# Designing an antibody against a Roadblock/LC7 domain

An arginine sits right beside an aspartate on one of the target's helices, presenting opposite charges to an approaching antibody. The target is a Roadblock/LC7 domain-containing protein from Rhodobacterales, and the binder is an antibody Fv. All structures and outcomes here are computed predictions, and real binding may differ.

Target sequence: MKIQDHLDQLRKSSFGCNLAAFGDISSGLILRSSSDRPCPRELLDSLCEDAIRCFALADRHSRPEGTESDVYGASVISFTARRSHVFARNDTETDDVVCAIIEQAQAIDPVLRAARETAEKISEDST

Starting design: VH: QVQLQESGGGLVQPRGSLKLSCAASGFNFRIKSMNWVRQAPGKGLEWVARISNIFLDSATYYADSVRDRFTISRDDSQSMLYLQMNNLKTEDTGIYYCVRQGLYYTFDYWGQGTTLTVSS VL: DIQLTQSPSSLAVSAGEKVTMNCKSSQNLFKPGILLNSLAWYRQKPGQSPKLLIYWADIRRSGVPDRFTGSGSGTDFTLTISSVQAEDLAVYYCKQGYSQPTFGGGTKLEIK

Structure prediction before any mutation:
Amino acid sequence: MKIQDHLDQLRKSSFGCNLAAFGDISSGLILRSSSDRPCPRELLDSLCEDAIRCFALADRHSRPEGTESDVYGASVISFTARRSHVFARNDTETDDVVCAIIEQAQAIDPVLRAARETAEKISEDST
Amino acid sequence: QVQLQESGGGLVQPRGSLKLSCAASGFNFRIKSMNWVRQAPGKGLEWVARISNIFLDSATYYADSVRDRFTISRDDSQSMLYLQMNNLKTEDTGIYYCVRQGLYYTFDYWGQGTTLTVSS
Amino acid sequence: DIQLTQSPSSLAVSAGEKVTMNCKSSQNLFKPGILLNSLAWYRQKPGQSPKLLIYWADIRRSGVPDRFTGSGSGTDFTLTISSVQAEDLAVYYCKQGYSQPTFGGGTKLEIK
């Protein structure tokens, strides 16, 4: 599957999700996005910057061995109007991030799991 | 896991040419920016060139010291990085490392290096 | 071009001692958009290629021992080894990623 197909699947299968994106933390850029509306470049740049700050904060506070903190501890909720931003990466040493924007205050766990699975699939796509 | 293996180093006369290769494995090569870094004998590290991932159009960047003489390239289907070096100078002598770009322009994985000697 | 000046150029200490080495940048390495400093530290053991230790000035890479601590902001950065061990014999380089990458000249650490 192409990266775009993975993002489309994440967005359409996640209740209340209006944006799914794949970013490269090493360059600070969103490389691909799936959205139900036009998405300005400034929004995508801000999203990648937020992911970088979130992961740097998590990395600073240590990552206890074998904990499930990656499921919840590597995510940041940022509110603009009525939205949550979910950031997922496969592990702390990757520079790939999957982002999702959720329109309402929804249970984050299903979207976080889906975003982590999407990040895993993209990371494993070596064919 | 992540492996980078350089090859193609050797002894070359001034104004000669040489092409270095780097075989990459253990990661999705086409989505990573790659670099060459060199180290002259008894001296520090010097960044030489970068080639961006496929989504950034594989854009290339060069240190001033090698601009117009060196060409970085990649073959994503074979997970190979290259450095074509032309018009070589004695100052180009050193160990050349294949380097993967990580978090915000860090160099997270390095090969073992291949040695270039430019001498008459 | 951003110049990085490392000091001291070399030092020798006994195992168990604390070591501090410095990196000074000719320009501010703080990126306001991400609120992070684009400064990294690398260790090169004899006969080996460099390895990344610290990124964003103060974040340890996974697997790097707690005795290594990065600190500083803006133009002044420090790498501290709280209790030096024999395997810490190496040259330590700082590197900026704010613009086209440049390295400091290195600090050679010897263990008596």
């Amino acid at each position: 599957m192409k990266i775009q197909d993975h993002l489309d699947q994440l967005r359409k299968s996640s209740f209340g999700c209006n944006l799914a994106a794949f970013g490269d933390i090493s360059s600070g850029l969103i490389l691909r996005s799936s959205s139900d509306r036009p998405c300005p470049r400034e929004l995508l740049d801000s999203l990648c910057e937020d992911a970088i700050r979130c992961f740097a904060l998590a990395d600073r506070h240590s990552r206890p061995e074998g904990t499930e903190s990656d499921v919840y501890g590597a995510s940041v909720i940022s509110f603009t109007a009525r939205r949550s931003h979910v950031f997922a990466r496969n592990d702390t040493e990757t520079d790939d991030v999957v982002c999702a924007i959720i329109e309402q205050a929804q249970a984050i766990d299903p979207v976080l799991r889906a975003a982590r699975e999407t990040a895993e699939k993209i990371s494993e796509d070596s064919t | 896991q992540v492996q980078l293996q350089e090859s193609g180093g050797g002894l070359v006369q001034p104004r000669g040419s040489l092409k270095l290769s780097c075989a990459a494995s253990g990661f999705n090569f086409r989505i990573k920016s790659m670099n060459w870094v060199r180290q002259a004998p008894g001296k520090g590290l010097e960044w030489v060139a970068r080639i961006s991932n496929i989504f950034l159009d594989s854009a290339t960047y060069y240190a001033d010291s090698v601009r117009d003489r060196f060409t970085i390239s990649r073959d994503d289907s074979q997970s190979m990085l290259y450095l074509q070096m032309n018009n070589l100078k004695t100052e180009d002598t050193g160990i050349y490392y294949c380097v993967r770009q990580g978090l915000y322009y860090t160099f997270d994985y390095w090969g073992q290096g291949t040695t270039l000697t430019v001498s008459s | 071009d951003i110049q990085l000046t490392q000091s001291p150029s070399s030092l020798a200490v006994s195992a168990g001692e604390k070591v501090t080495m410095n990196c000074k940048s000719s320009q501010n390495l703080f990126k306001p958009g991400i609120l992070l400093n684009s400064l990294a530290w690398y260790r090169q053991k004899p006969g080996q290629s460099p390895k990344l230790l610290i990124y964003w000035a103060d974040i340890r890479r996974s697997g790097v021992p707690d005795r290594f601590t990065g600190s500083g902001s803006g133009t002044d950065f420090t790498l501290t080894i709280s209790s030096v061990q024999a395997e810490d014999l190496a040259v330590y380089y700082c590197k900026q990623g704010y613009s086209q990458p440049t390295f400091g000249g290195g600090t050679k650490l010897e263990i008596k």

Numbering is sequential along each chain, and binder residues are marked VH or VL. Initially, VL lies against the helix spanning target E49 to R60, while VH reaches the strands and loops around target I25, L31 and D95. Each design is compared with the working design, the best one so far.

## VH Y104F

VH Y104, in CDR-H3, rests against target I52 and forms a backbone hydrogen bond with target S26. If it becomes phenylalanine, binding is likely to be poorer. The model no longer places the antibody reliably. Only a hydroxyl is removed, and the original contacts do not explain why that matters. Tyrosine stays.

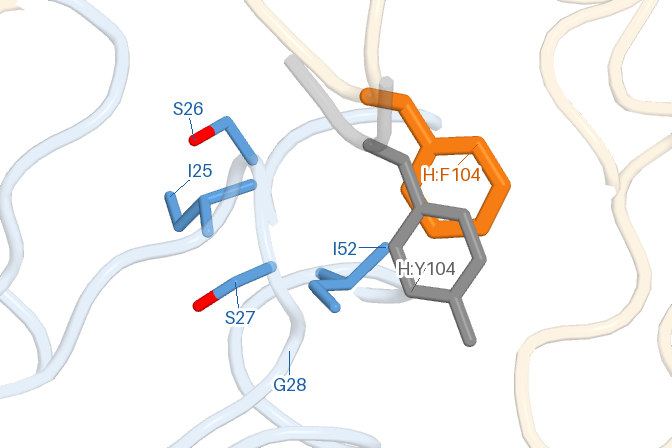
VH Y104F near target I25, S26 and I52, with the old side chain gray, the new one orange and target residues blue. Dashes in these pictures mark polar contacts in a single prediction; some don't hold up in repeat predictions, and the text doesn't count them.

## VH Q101W

VH Q101, also in CDR-H3, only grazes target S26 and D95. With tryptophan here, the predicted association seems to improve, and the change joins the working design.

The new ring itself just brushes target S26. Nearby, however, VH L103 gains a backbone hydrogen bond to target D95, and VH Y104 reaches target I25 and D59, although VH K32 loses its salt bridge to D95. Tryptophan may act by reshaping the loop.

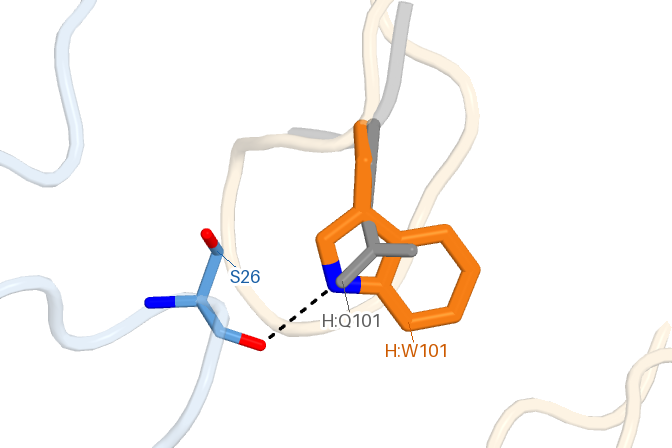
VH Q101W beside target S26.

## VL D58T

VL D58, in CDR-L2, forms a salt bridge with target R60. At a glance, threonine seems to hurt predicted binding badly. No dependable pose emerges. A neutral side chain cannot complement arginine's charge, so this pair probably helps anchor VL. Aspartate stays.

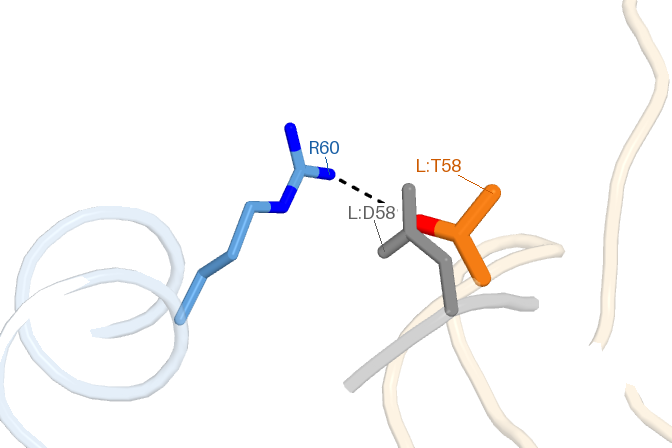
VL D58T beside target R60.

## VH N53R

Consider VH N53R, in CDR-H2, where asparagine lightly touches target D24 and L31. It helps predicted binding greatly and is carried forward.

Arginine forms salt bridges with target D24 and D96. The pose shifts, and VH K32 trades target D96 for D95 while gaining a hydrogen bond to the backbone of target E93. A long, positive side chain appears well suited to these clustered carboxylates.

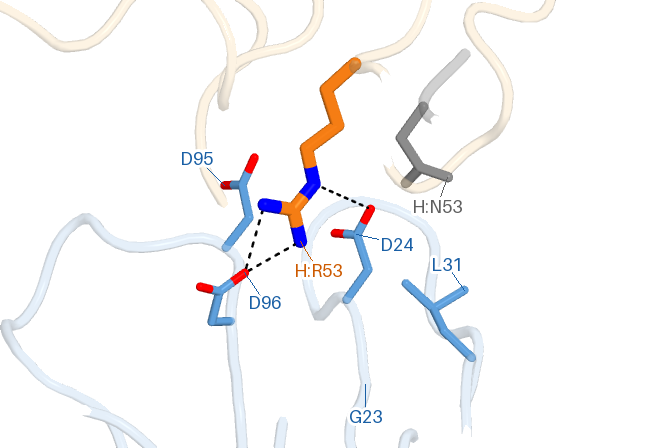
VH N53R among target D24, D95 and D96.

## VH L103G

VH L103, in CDR-H3, lies against target I25, E93 and D95. With glycine in place, the binder is predicted to match the working design. Glycine makes a backbone hydrogen bond to target D95, and VH R53 gains contact with that residue too, perhaps offsetting the lost packing. Leucine is kept.

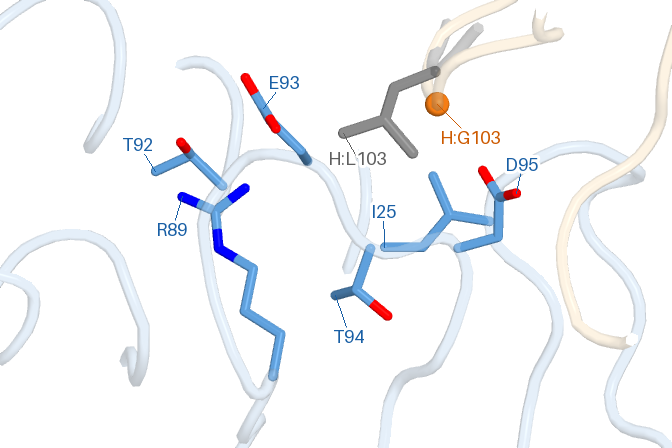
VH L103G near target I25, E93 and D95.

## VH R53D and VH L103I

VH R53 bridges target D24 and D96, while VH L103 touches target I25, E93 and D95. If both changes are made, binding is likely to be far poorer, so neither is kept.

Isoleucine retains leucine's partners and adds target T94, whereas aspartate replaces the salt bridges with a negative charge near target D24. Repulsion is the likelier cause, though the pairing prevents a firm assignment.

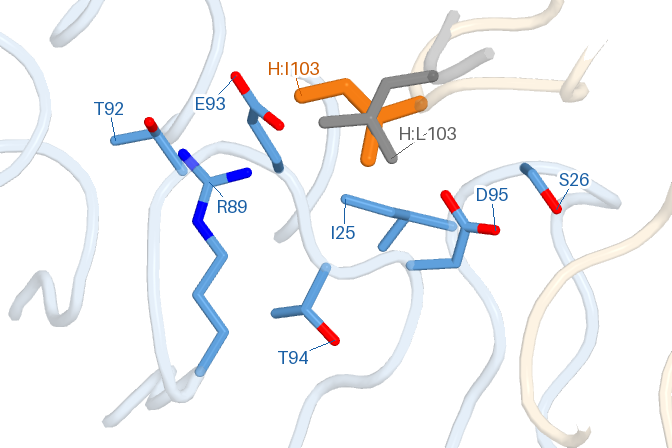
VH L103I near target I25, E93, T94 and D95.

## VH N28P and VH Y109G

VH N28, in CDR-H1, skims target T127, and VH Y109, in CDR-H3, skims target E93. With proline and glycine respectively, the predicted association seems to hold. Neither new residue keeps a consistent target contact, suggesting that the original touches contribute little. Neither change is adopted.

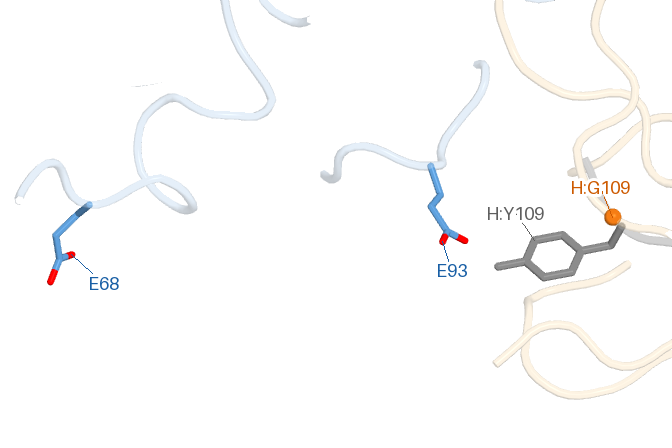
VH Y109G with target E68 and E93.

## VL L36F

VL L36, in CDR-L1, sits in light contact with target A56 and R60. In brief, phenylalanine seems to hurt predicted binding.

The ring settles against target A56 and L57, but VL I34 loses target R53 and VL Y55 loses its hydrogen bond to target D59. The added bulk may unseat neighbors along the helix. Leucine stays.

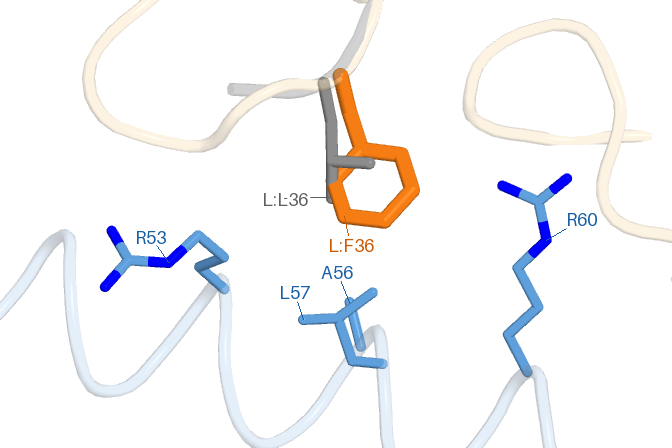
VL L36F near target A56, L57 and R60.

## VH L56V

Take VH L56V, in CDR-H2, where leucine nestles against target D24 and L31. It hurts modelled binding. Valine still meets target L31 but no longer D24, so it is probably too short to cover this surface. Leucine is retained.

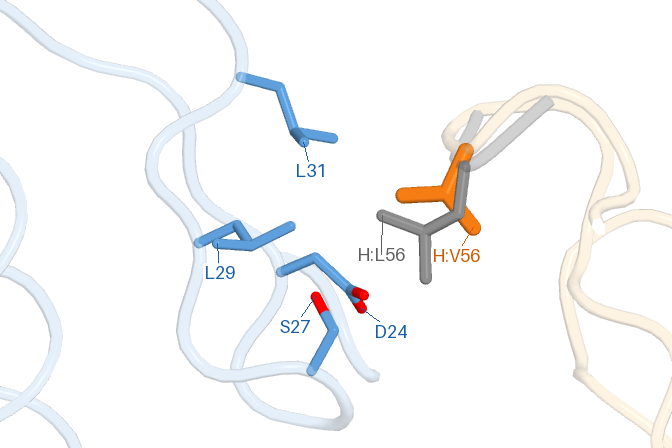
VH L56V near target D24 and L31.

## VH L56S

The same leucine, against target D24 and L31, now becomes serine. With this in place, the binder is predicted to underperform the working design. Serine only brushes both partners, and VH W101 loses a hydrogen bond to the backbone of target S26. A small polar group seems a poor substitute for hydrophobic packing, and it is dropped.

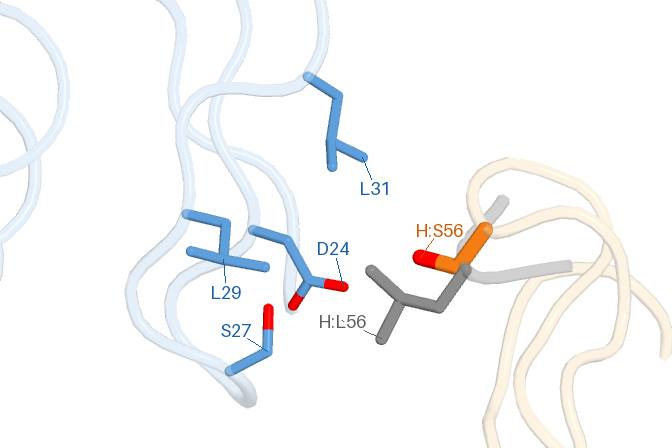
VH L56S near target D24 and L31.

## VH L56P

VH L56 again starts out touching target D24 and L31. If proline replaces it, binding is likely to be much poorer.

Proline makes no lasting contact, and neighboring VH F55 leaves target S126 while picking up target L31 and R32. Besides lacking leucine's reach, proline restricts the backbone and may distort the loop. Leucine remains.

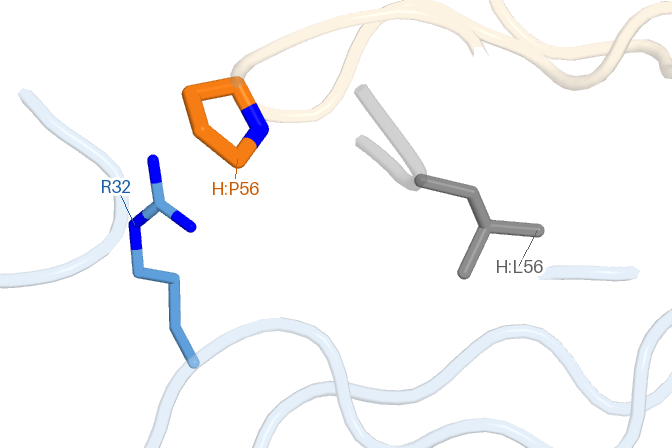
VH L56P near target R32, with the old binder laid onto the new pose.

## VL I59V

VL I59, in CDR-L2, spans target A56, D59 and R60. With valine, the predicted association seems to deteriorate. Of those partners only R60 remains, suggesting that isoleucine's extra carbon is needed to reach across the helical turn. Isoleucine stays.

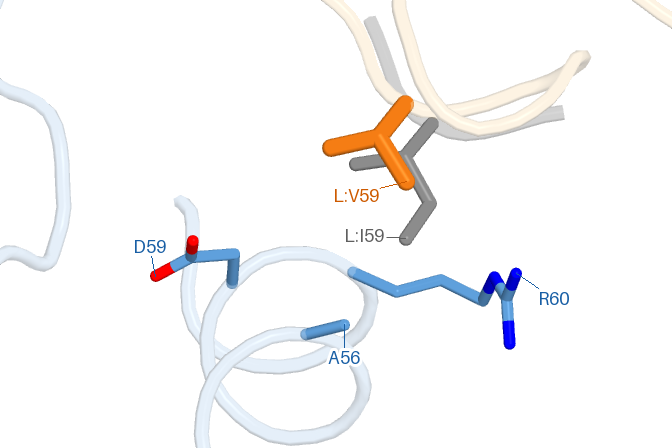
VL I59V beside target A56, D59 and R60.

## VL G33D

VL G33, in CDR-L1, passes close to target E49 and D50. On a quick look, aspartate seems to hurt predicted binding. Its backbone hydrogen-bonds to target R53, but its carboxylate comes up against target E49. Repulsion plausibly outweighs the gain, and glycine is kept.

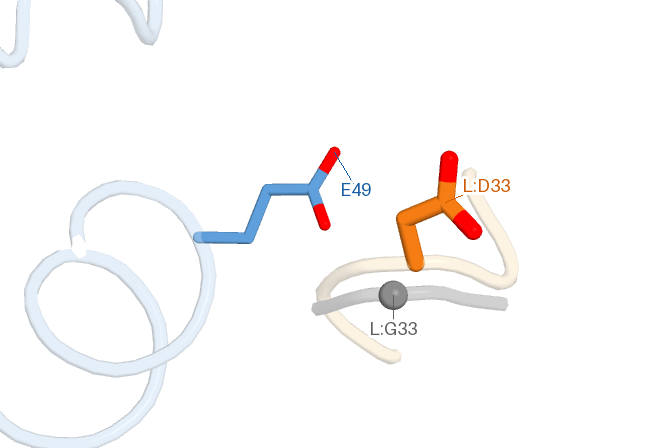
VL G33D beside target E49.

## VH R53K

Consider VH R53K, which replaces the arginine paired with target D24 and D96. It hurts predicted binding, so arginine stays.

Lysine keeps those salt bridges and adds one with target D95, while VH L56 loses target D24. Charge alone therefore does not explain the result. Arginine's broad, flat guanidinium may hold the carboxylates in better geometry.

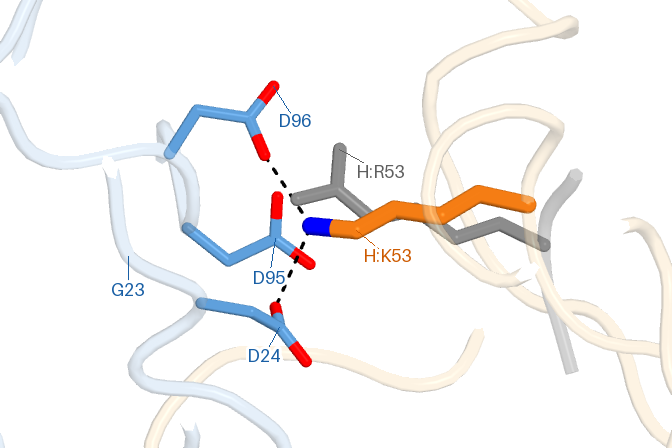
VH R53K among target D24, D95 and D96.

## VH I31L and VH Y104R

VH I31, in CDR-H1, grazes target D95 and S126. VH Y104 leans on target I52 and hydrogen-bonds to target D59. With leucine and arginine in place, the binder is predicted to outperform the working design, and both are carried forward.

VH L31 remains in light contact, while nearby VH R30 gains hydrogen bonds to target S126 and the backbone of target S123. VH R104 forms a salt bridge with target D59 but also approaches the positive target R89. Either change, or both, could account for the gain.

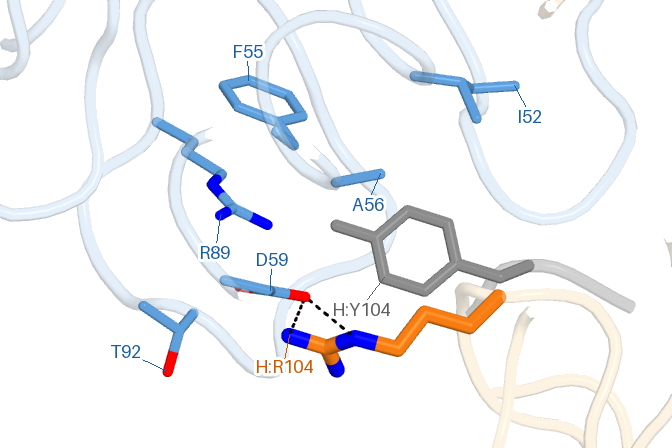
VH Y104R near target I52, D59 and R89.

## VH R104Q

VH R104 sits between the opposite charges of target D59 and R89. If it becomes glutamine, binding is likely to be comparable.

Glutamine lies against target I25 and I52, shedding both the salt bridge and the like-charge contact. These effects may cancel, and a positive charge appears optional here. The working design keeps arginine.

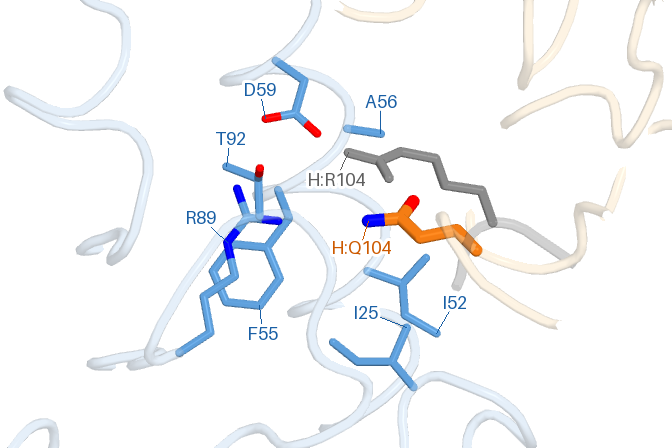
VH R104Q near target I25, I52, D59 and R89.

## VH R53N

VH R53 bridges target D24 and D96 and rests against target D95. With the original asparagine restored, the predicted association seems to deteriorate sharply.

Asparagine only skims target D24 and L31, and VH R30 loses its hydrogen bonds to target S123 and S126. VH K32 regains target D96, apparently without making up the loss. Arginine stays.

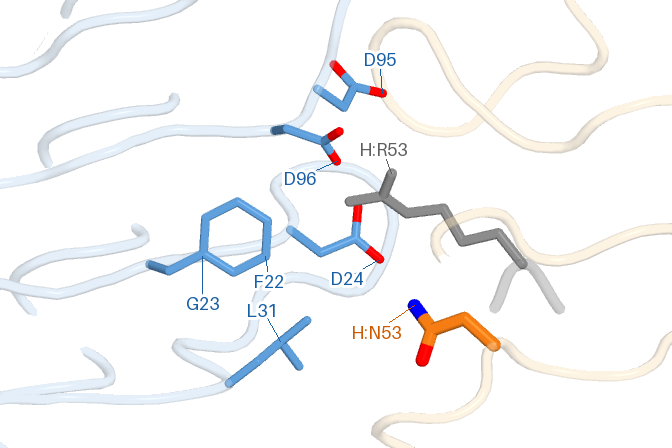
VH R53N near target D24, L31 and D96.

## What this target wants from a binder

The best design carries VH I31L, N53R, Q101W and Y104R, with VL unchanged. It is predicted to bind far better than the starting design, through a confidently modelled interface.

Final design: VH: QVQLQESGGGLVQPRGSLKLSCAASGFNFRLKSMNWVRQAPGKGLEWVARISRIFLDSATYYADSVRDRFTISRDDSQSMLYLQMNNLKTEDTGIYYCVRWGLRYTFDYWGQGTTLTVSS VL: DIQLTQSPSSLAVSAGEKVTMNCKSSQNLFKPGILLNSLAWYRQKPGQSPKLLIYWADIRRSGVPDRFTGSGSGTDFTLTISSVQAEDLAVYYCKQGYSQPTFGGGTKLEIK

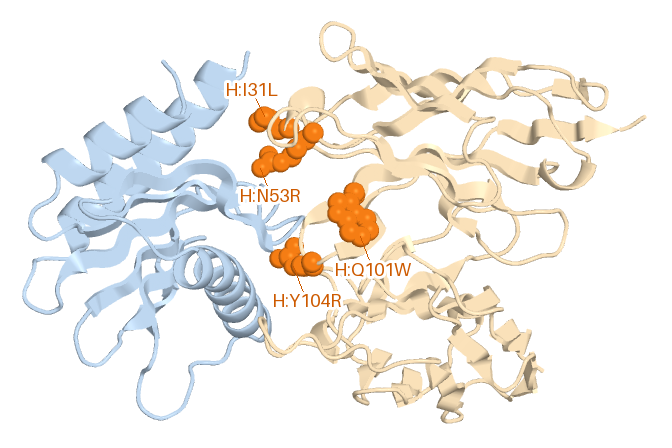
The final complex, with the target pale blue, the binder pale orange and side chains that differ from the start as orange spheres.

Above all, the predictions favor matching the target's charges. Target D24 and D96 call for arginine at VH 53, where lysine falls short and asparagine does far worse. VH K32 and R100 pair with target D95 and E93 nearby, though neither is varied. On the helix, target R60 favors aspartate at VL 58.

Around these pairs, the predictions favor well-fitted hydrophobic side chains: leucine at VH 56 against target L31, isoleucine at VL 59 across target A56 to R60, and leucine over phenylalanine at VL 36. Tryptophan is preferred to glutamine at VH 101, perhaps for the loop's shape. VH 103 tolerates glycine, and VH 104 accepts arginine or glutamine equally, although phenylalanine fares poorly there in the starting design.

The predictions argue against placing acids beside target E49 and probably D24, removing the charge opposite target R60, shortening VH L56 or VL I59, and especially putting proline at VH 56.